Client: The only tyrosine in my target, an ester cyclase from Sphingobacteriaceae, lies in a strand among hydrophobic side chains, where a nanobody is modelled to sit.

The target is: MPDLQFKIDFIVASENQVASRLIFHCTPKAEFKGIPVNGRKVLFAEHVFYKLLDDKISEVSLLIDTDAIRAQISQ

The starting nanobody is: QVQLVESGGGLVQAGGSLRLACIASGRFFVIYAVAWFRQAPGKEREFVAAISRSGGSTYYGESVKGRFTISRDNAKNTVYLQMNRLKPEDTAVYFCAAVPRDLPGPRHPNNYGFWGQGTQVTVSS

Folding the sequences together gives this model.
Amino acid sequence: MPDLQFKIDFIVASENQVASRLIFHCTPKAEFKGIPVNGRKVLFAEHVFYKLLDDKISEVSLLIDTDAIRAQISQ
Amino acid sequence: QVQLVESGGGLVQAGGSLRLACIASGRFFVIYAVAWFRQAPGKEREFVAAISRSGGSTYYGESVKGRFTISRDNAKNTVYLQMNRLKPEDTAVYFCAAVPRDLPGPRHPNNYGFWGQGTQVTVSS
């Protein structure tokens, strides 16, 4: 995706965990996460939770707001 | 969040070498991909190099490929740019930039959320 743009909405951290909310504005060519975007420009959030151990990433939990993507392509 | 400070800039003769450091303060440097950009007077910011969060993937601008090497030391919260065989056209302010994910398009400056203040590199004939 040569036009990929995103912004960091916020990052919060505790002792061993980090959570981030990123906002993507991009144009996937055909399919994204099983959704037939077909070159439409979509705006959606990505939430990522990290667990850290000894200053290394030990676990990543990712959620993408695919409901927002589906709503935009059904317009 | 992360704050970035560049160091290692200066004056060097053509053919020489410099090593820049991008030193991060703040927690969780390990979650950030890092890139170097440069800007000469009157020109747009140019991509130099990028490194993934793990250090497993590196990317280079065509004008520096084979001469510059990017690396990272997460224990020291530092990314390095080794610049060899420097040319007068490498003269610029060098900026490091960071973003909390790996990017499919590491060359675009708008994809980075945190920026250092820059360090001057001047290469004389």

Consultant: Every structure and binding effect here is computed, not measured. Numbering is sequential along each chain, with no antibody scheme. Substituted residues are the nanobody's, and those they touch are the target's. Each mutant is compared with the template, the best design so far.

Client: Take Arg101 to Tyr and Asn110 to Leu, in CDR3. Arg101 lies against Phe6, Leu22 and Phe24 and forms a salt bridge with Glu46; Asn110 grazes Gln5 and Phe6. What's the verdict?

Consultant: Unfavorable: weaker predicted binding. The mutant has no reliable placement, so its contacts are unknown. Tyrosine cannot keep the salt bridge, but either substitution could be responsible.

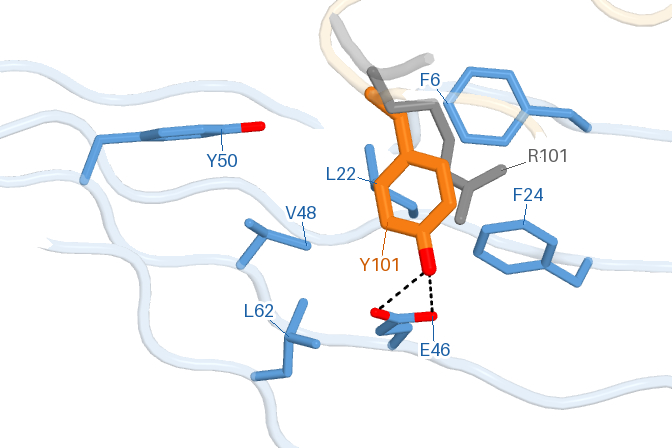
Arg101 to Tyr near the target's Phe6, Phe24 and Glu46, with the old side chain gray, the new orange and target residues blue. These views use one predicted model apiece and draw its polar contacts as dashes; the discussion ignores those that don't recur across predictions.

Client: CDR1's Phe28 touches Ala13, Val18 and Leu52. CDR3's Pro100 touches Ile8 and Ile11, and its backbone hydrogen-bonds to Tyr50. True or false: Phe28 to Gly with Pro100 to Leu costs binding.

Consultant: True, binding is predicted to drop, and no clear arrangement emerges. Glycine may leave a hydrophobic patch uncovered.

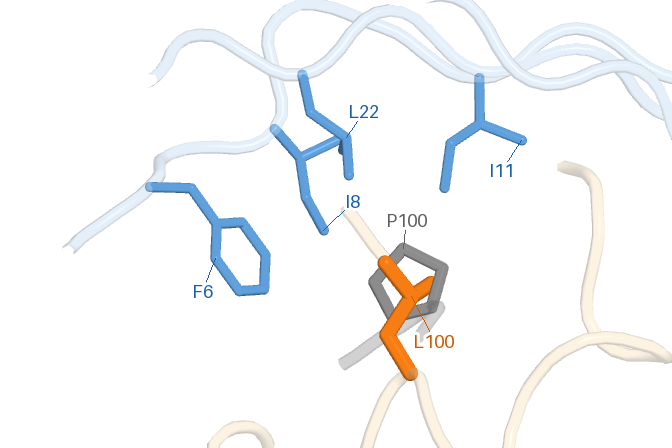
Pro100 to Leu beside the target's Ile8 and Ile11.

Client: In CDR1, Arg27 hydrogen-bonds to the backbone of Ser14 and Glu15, while Ile31 touches Val18, Tyr50 and Ile57. Do Arg27 to Ala, Phe28 to Leu and Ile31 to Arg strengthen or weaken the complex?

Consultant: They weaken it in the prediction, leaving its geometry uncertain. A charge at 31 plausibly suits those greasy neighbors poorly.

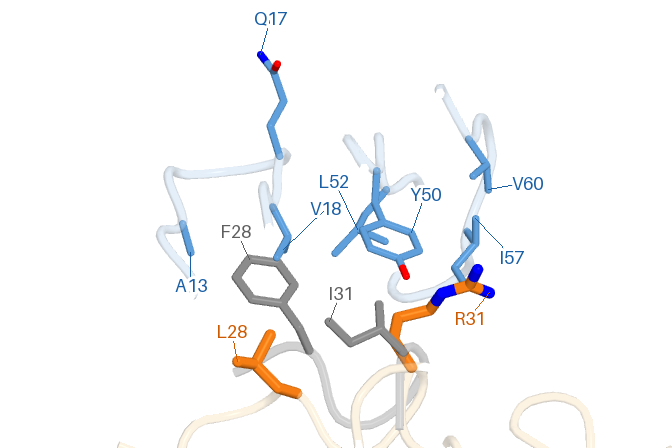
Phe28 to Leu and Ile31 to Arg, overlaid on the template's pose near the target's Val18 and Tyr50.

Client: Next are Arg53 to Glu in CDR2, with Leu103 to Val and Phe114 to Leu in CDR3. Arg53 hydrogen-bonds to Tyr50, Leu103 touches Phe6, and Phe114 covers Ile8 and Ile11. Tighter, looser or the same?

Consultant: Looser, as modelled, with no dependable docking. The smaller side chains may fall short of their partners.

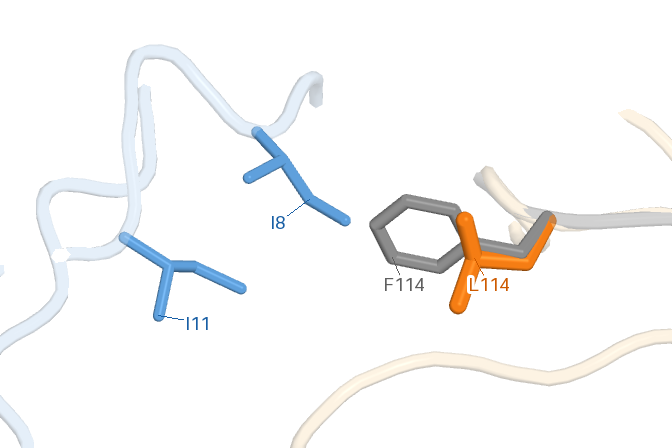
Phe114 to Leu, overlaid on the template's pose by the target's Ile8 and Ile11.

Client: CDR1's Tyr32 rests on Ile11. Do Tyr32 to Ile, Pro100 to Lys and Leu103 to Phe disrupt association?

Consultant: Yes, disruption is predicted, and the fit is unresolved. Lysine may be unwelcome among the isoleucines Pro100 touches.

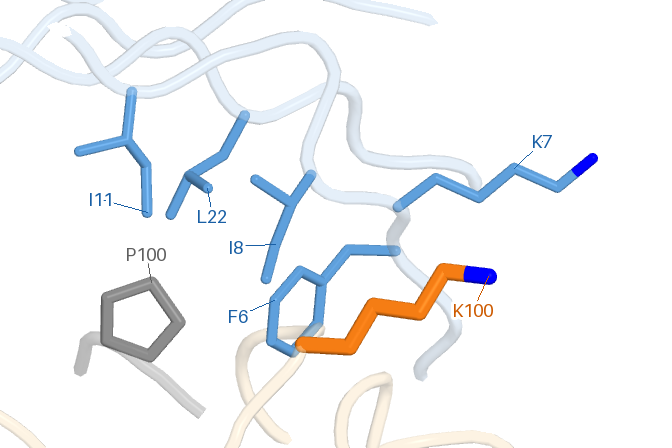
Pro100 to Lys, overlaid on the template's pose near the target's Ile8 and Ile11.

Client: CDR3's Asn111 hydrogen-bonds to Leu4's backbone and touches Phe6. Suppose someone swaps Arg101 to Met, Asn110 to His and Asn111 to Gln. An upgrade?

Consultant: No, a predicted downgrade, without a trustworthy complex. Glutamine keeps the amide, but its extra length might misplace the hydrogen bond.

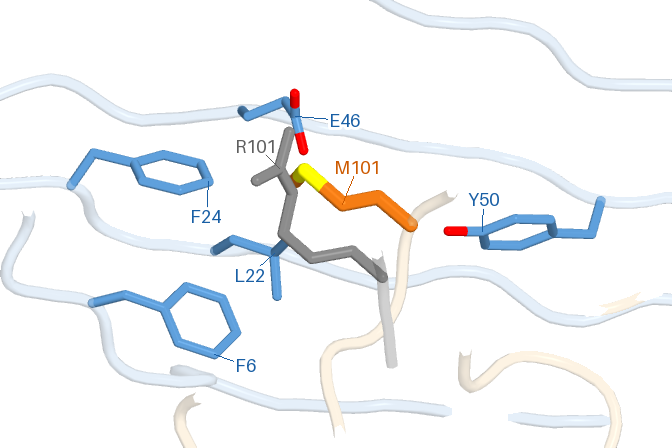
Arg101 to Met near the target's Leu22, Phe24 and Glu46.

Client: What's the verdict on Arg101 to Leu with Asn111 to Leu, replacing the partners of Glu46 and Leu4?

Consultant: Unfavorable: weaker computed binding and no settled position. Neither leucine side chain can make a polar link, though which loss matters is unclear.

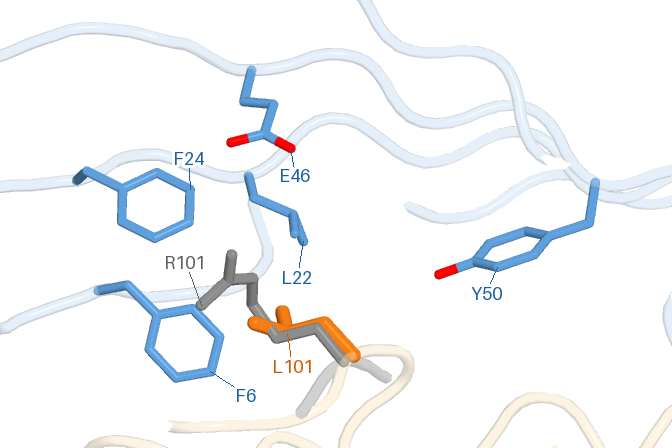
Arg101 to Leu near the target's Phe6, Leu22 and Glu46.

Client: True or false: Arg101 to Leu costs binding when paired with Tyr32 to Trp, next to Ile11.

Consultant: True, a loss is expected, again without a credible structure. Tryptophan may be too bulky, but its effect can't be separated from leucine's.

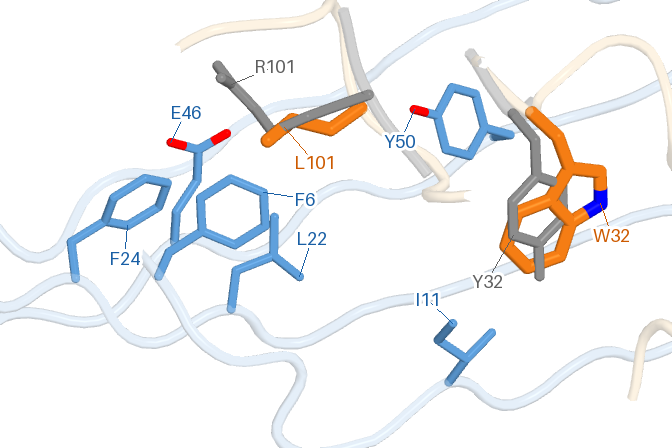
Arg101 to Leu and Tyr32 to Trp, with the target's Ile11, Phe24 and Glu46.

Client: CDR3's His108 has no steady contact. Does His108 to Tyr, with Asn111 to Thr beside Leu4, strengthen or weaken the complex?

Consultant: Neither, by prediction, so the template stays. Tyr108 reaches Pro2, but Thr111 loses the hydrogen bond and only brushes Phe6, and the nanobody's Pro104 leaves Leu4. Gain and losses may cancel.

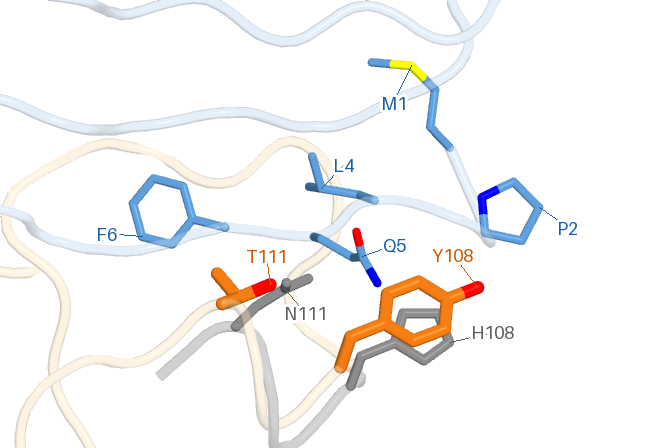
His108 to Tyr and Asn111 to Thr by the target's Pro2, Leu4 and Phe6.

Client: Consider Pro100 to Phe, Asn111 to Tyr and Phe114 to Tyr, at positions facing Phe6, Ile8 and Ile11. Tighter, looser or the same?

Consultant: Looser, the prediction says, with the placement in doubt. The added bulk could crowd that strand.

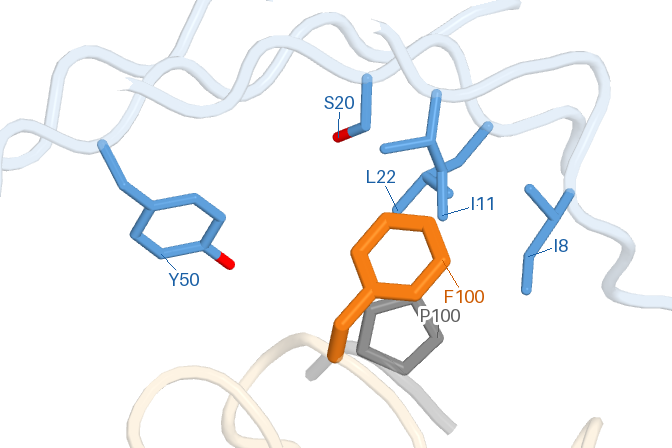
Pro100 to Phe near the target's Ile8, Ile11 and Tyr50.

Client: CDR1's Val30 touches Ile57. Do Arg27 to His, Val30 to Leu and Asn111 to Trp disrupt association?

Consultant: Yes, it is predicted to suffer, and no convincing fit appears. Backbone hydrogen bonds at both ends of the site may be lost.

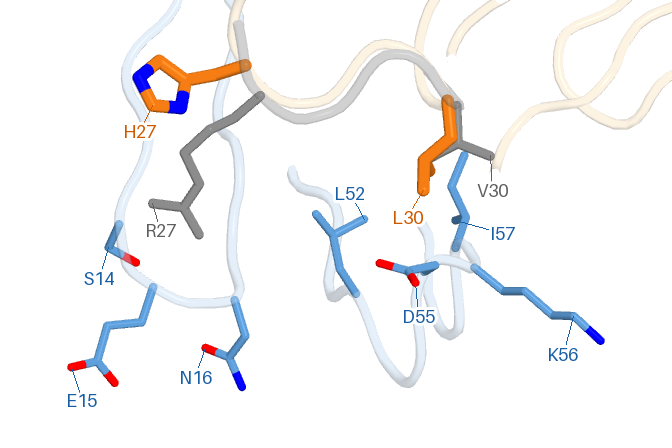
Arg27 to His and Val30 to Leu near the target's Ser14, Glu15 and Ile57.

Client: Suppose someone swaps Arg53 to Ile, at Tyr50, and Gly113 to Lys, where CDR3 just skims Ile8. An upgrade?

Consultant: Yes, a predicted upgrade, and the new template. Lys113 hydrogen-bonds to Phe6's backbone and lies along Phe6 and Ile8, while Ile53 merely grazes Ile57. Tyr50 loses its hydrogen bonds to positions 53 and 100, and CDR1 shifts. Lysine plausibly helps by combining a greasy stem with a polar tip, though it isn't tested alone.

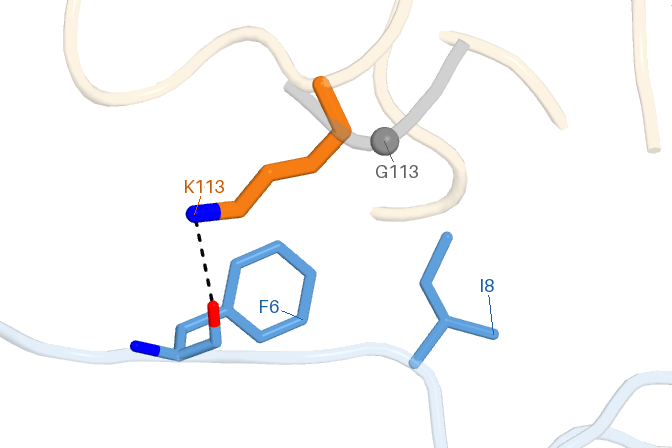
Gly113 to Lys beside the target's Phe6 and Ile8.

Client: Ile31 now touches Ile11, Val18 and Tyr50; Arg101 touches Leu22 and Phe24 and still pairs with Glu46. Your verdict on Ile31 to Trp with Arg101 to Lys?

Consultant: Unfavorable: much weaker predicted binding, with no reliable orientation. Lysine keeps the charge, so I suspect tryptophan's bulk, without proof.

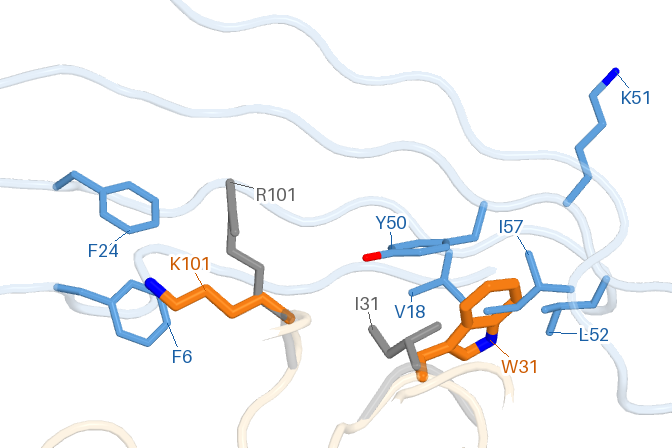
Ile31 to Trp and Arg101 to Lys, overlaid on the template's pose near the target's Val18, Phe24 and Tyr50.

Client: Phe28 currently touches Ala13 and Val18. True or false: Phe28 to His with Arg101 to Leu costs binding.

Consultant: False; it gains predicted binding and becomes the template. His28 meets Ile11 and Val18, Leu101 nestles against Phe6, Leu22 and Phe24, and the nanobody's Arg27 regains its bonds to Ser14 and Glu15. The salt bridge is apparently dispensable here. Leucine's earlier showings may reflect its companion substitutions or the older template.

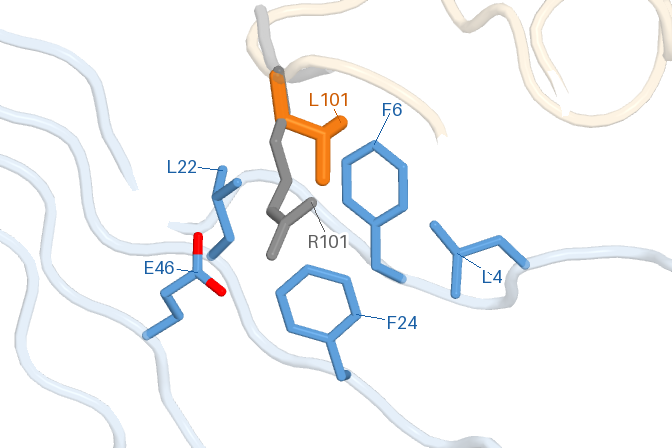
Arg101 to Leu among the target's Phe6, Leu22 and Phe24.

Client: Pro100 now touches Phe6, Ile8 and Ile11. Do Ile31 to Val, Pro100 to Ile and Leu101 to Asn strengthen or weaken the complex?

Consultant: They strengthen it, as computed, and this becomes the template. Asn101 hydrogen-bonds to Ser20 and Tyr50 and touches Val48. Ile100 meets Ile11 and Ser20; Val31 meets Val18, Tyr50 and Ile57. The nanobody's His28 bonds to Ser14's backbone and takes over contact with Glu15 from Arg27. Satisfying two hydroxyls in greasy surroundings could explain the gain, but the three substitutions share the credit.

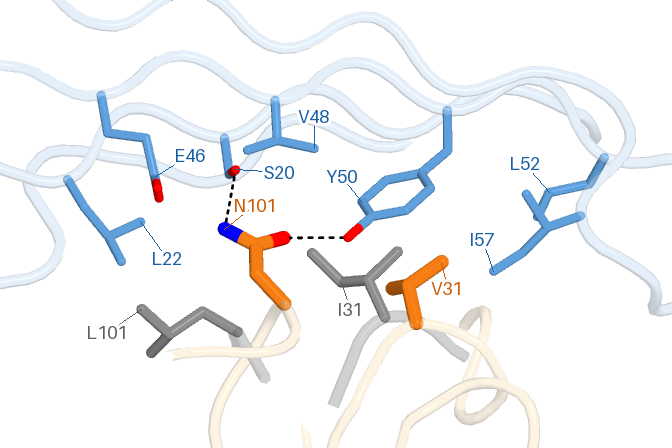
Leu101 to Asn and Ile31 to Val around the target's Ser20, Val48 and Tyr50.

Client: Asn111 still bonds to Leu4's backbone, touching Leu4 and Phe6. With Val31 to Pro, at Tyr50, and Asn111 to Leu, is binding tighter, looser or the same?

Consultant: Far looser in the prediction, with no clear docking. Proline may distort CDR1, and leucine lacks asparagine's hydrogen-bonding amide.

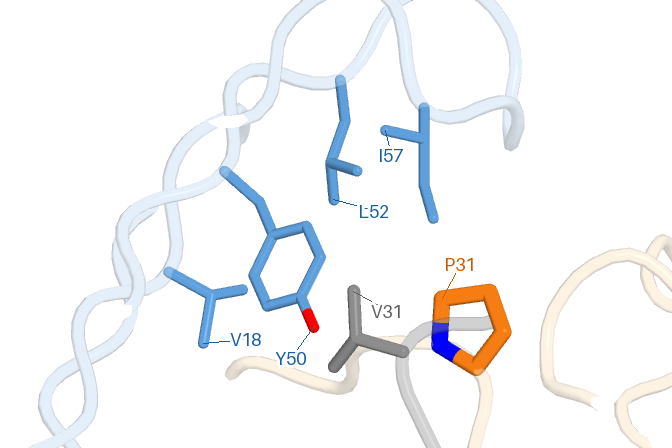
Val31 to Pro, overlaid on the template's pose near the target's Val18, Tyr50 and Ile57.

Client: In CDR3, Gly105 brushes Met1 and Phe114 rests on Ile8. Do Gly105 to Leu and Phe114 to Asp disrupt association?

Consultant: Yes, severe disruption is predicted, and the structure is uncertain. Aspartate would put a charge against Ile8, and losing glycine may strain the loop.

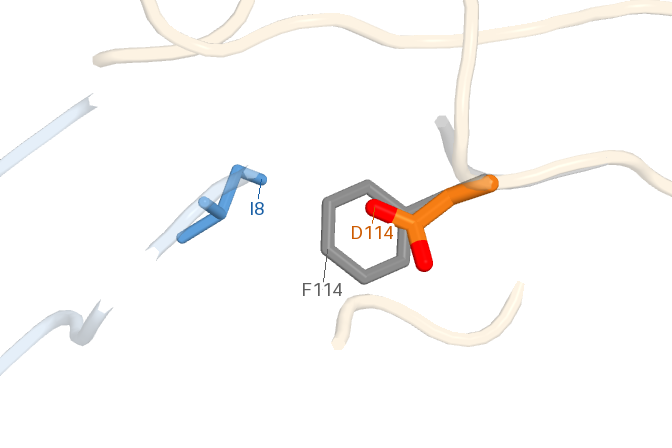
Phe114 to Asp, overlaid on the template's pose beside the target's Ile8.

Client: Which design comes out best?

Consultant: The one carrying Phe28 to His, Ile31 to Val, Arg53 to Ile, Pro100 to Ile, Arg101 to Asn and Gly113 to Lys. Its predicted binding is far better than the start's, with moderate confidence in the interface.

Its sequence is: QVQLVESGGGLVQAGGSLRLACIASGRHFVVYAVAWFRQAPGKEREFVAAISISGGSTYYGESVKGRFTISRDNAKNTVYLQMNRLKPEDTAVYFCAAVINDLPGPRHPNNYKFWGQGTQVTVSS

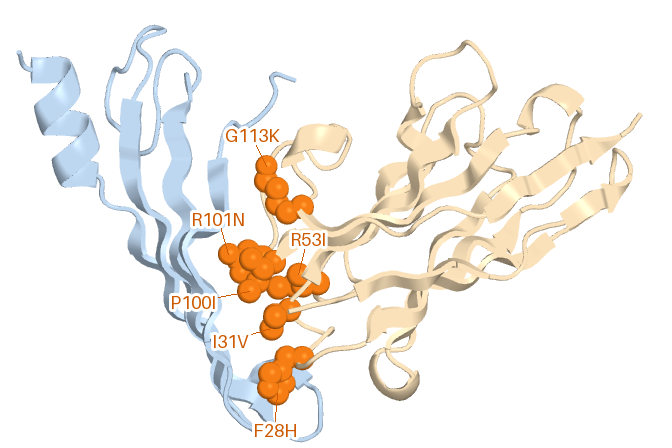
The final complex, target pale blue and nanobody pale orange, with substituted side chains as orange spheres.

Client: So what does this target want?

Consultant: The predictions favor hydrophobic cover for its strands: modest aliphatic side chains at nanobody positions 30, 31 and 53 around Tyr50 and Ile57, Ile100 on Ile11, Val99 and Leu103 on Phe6, and Phe114 on Ile8. They also favor well-placed hydrogen bonds: Asn101 to Ser20 and Tyr50, Arg27 and His28 to Ser14's backbone, Asn111 to Leu4's, and Lys113 to Phe6's. A salt bridge to Glu46 appears optional.

They disfavor mutants with charge, great bulk or proline at 31, charge at 100 or 114, or larger replacements for Asn111. Since substitutions always come in groups, each preference remains an inference.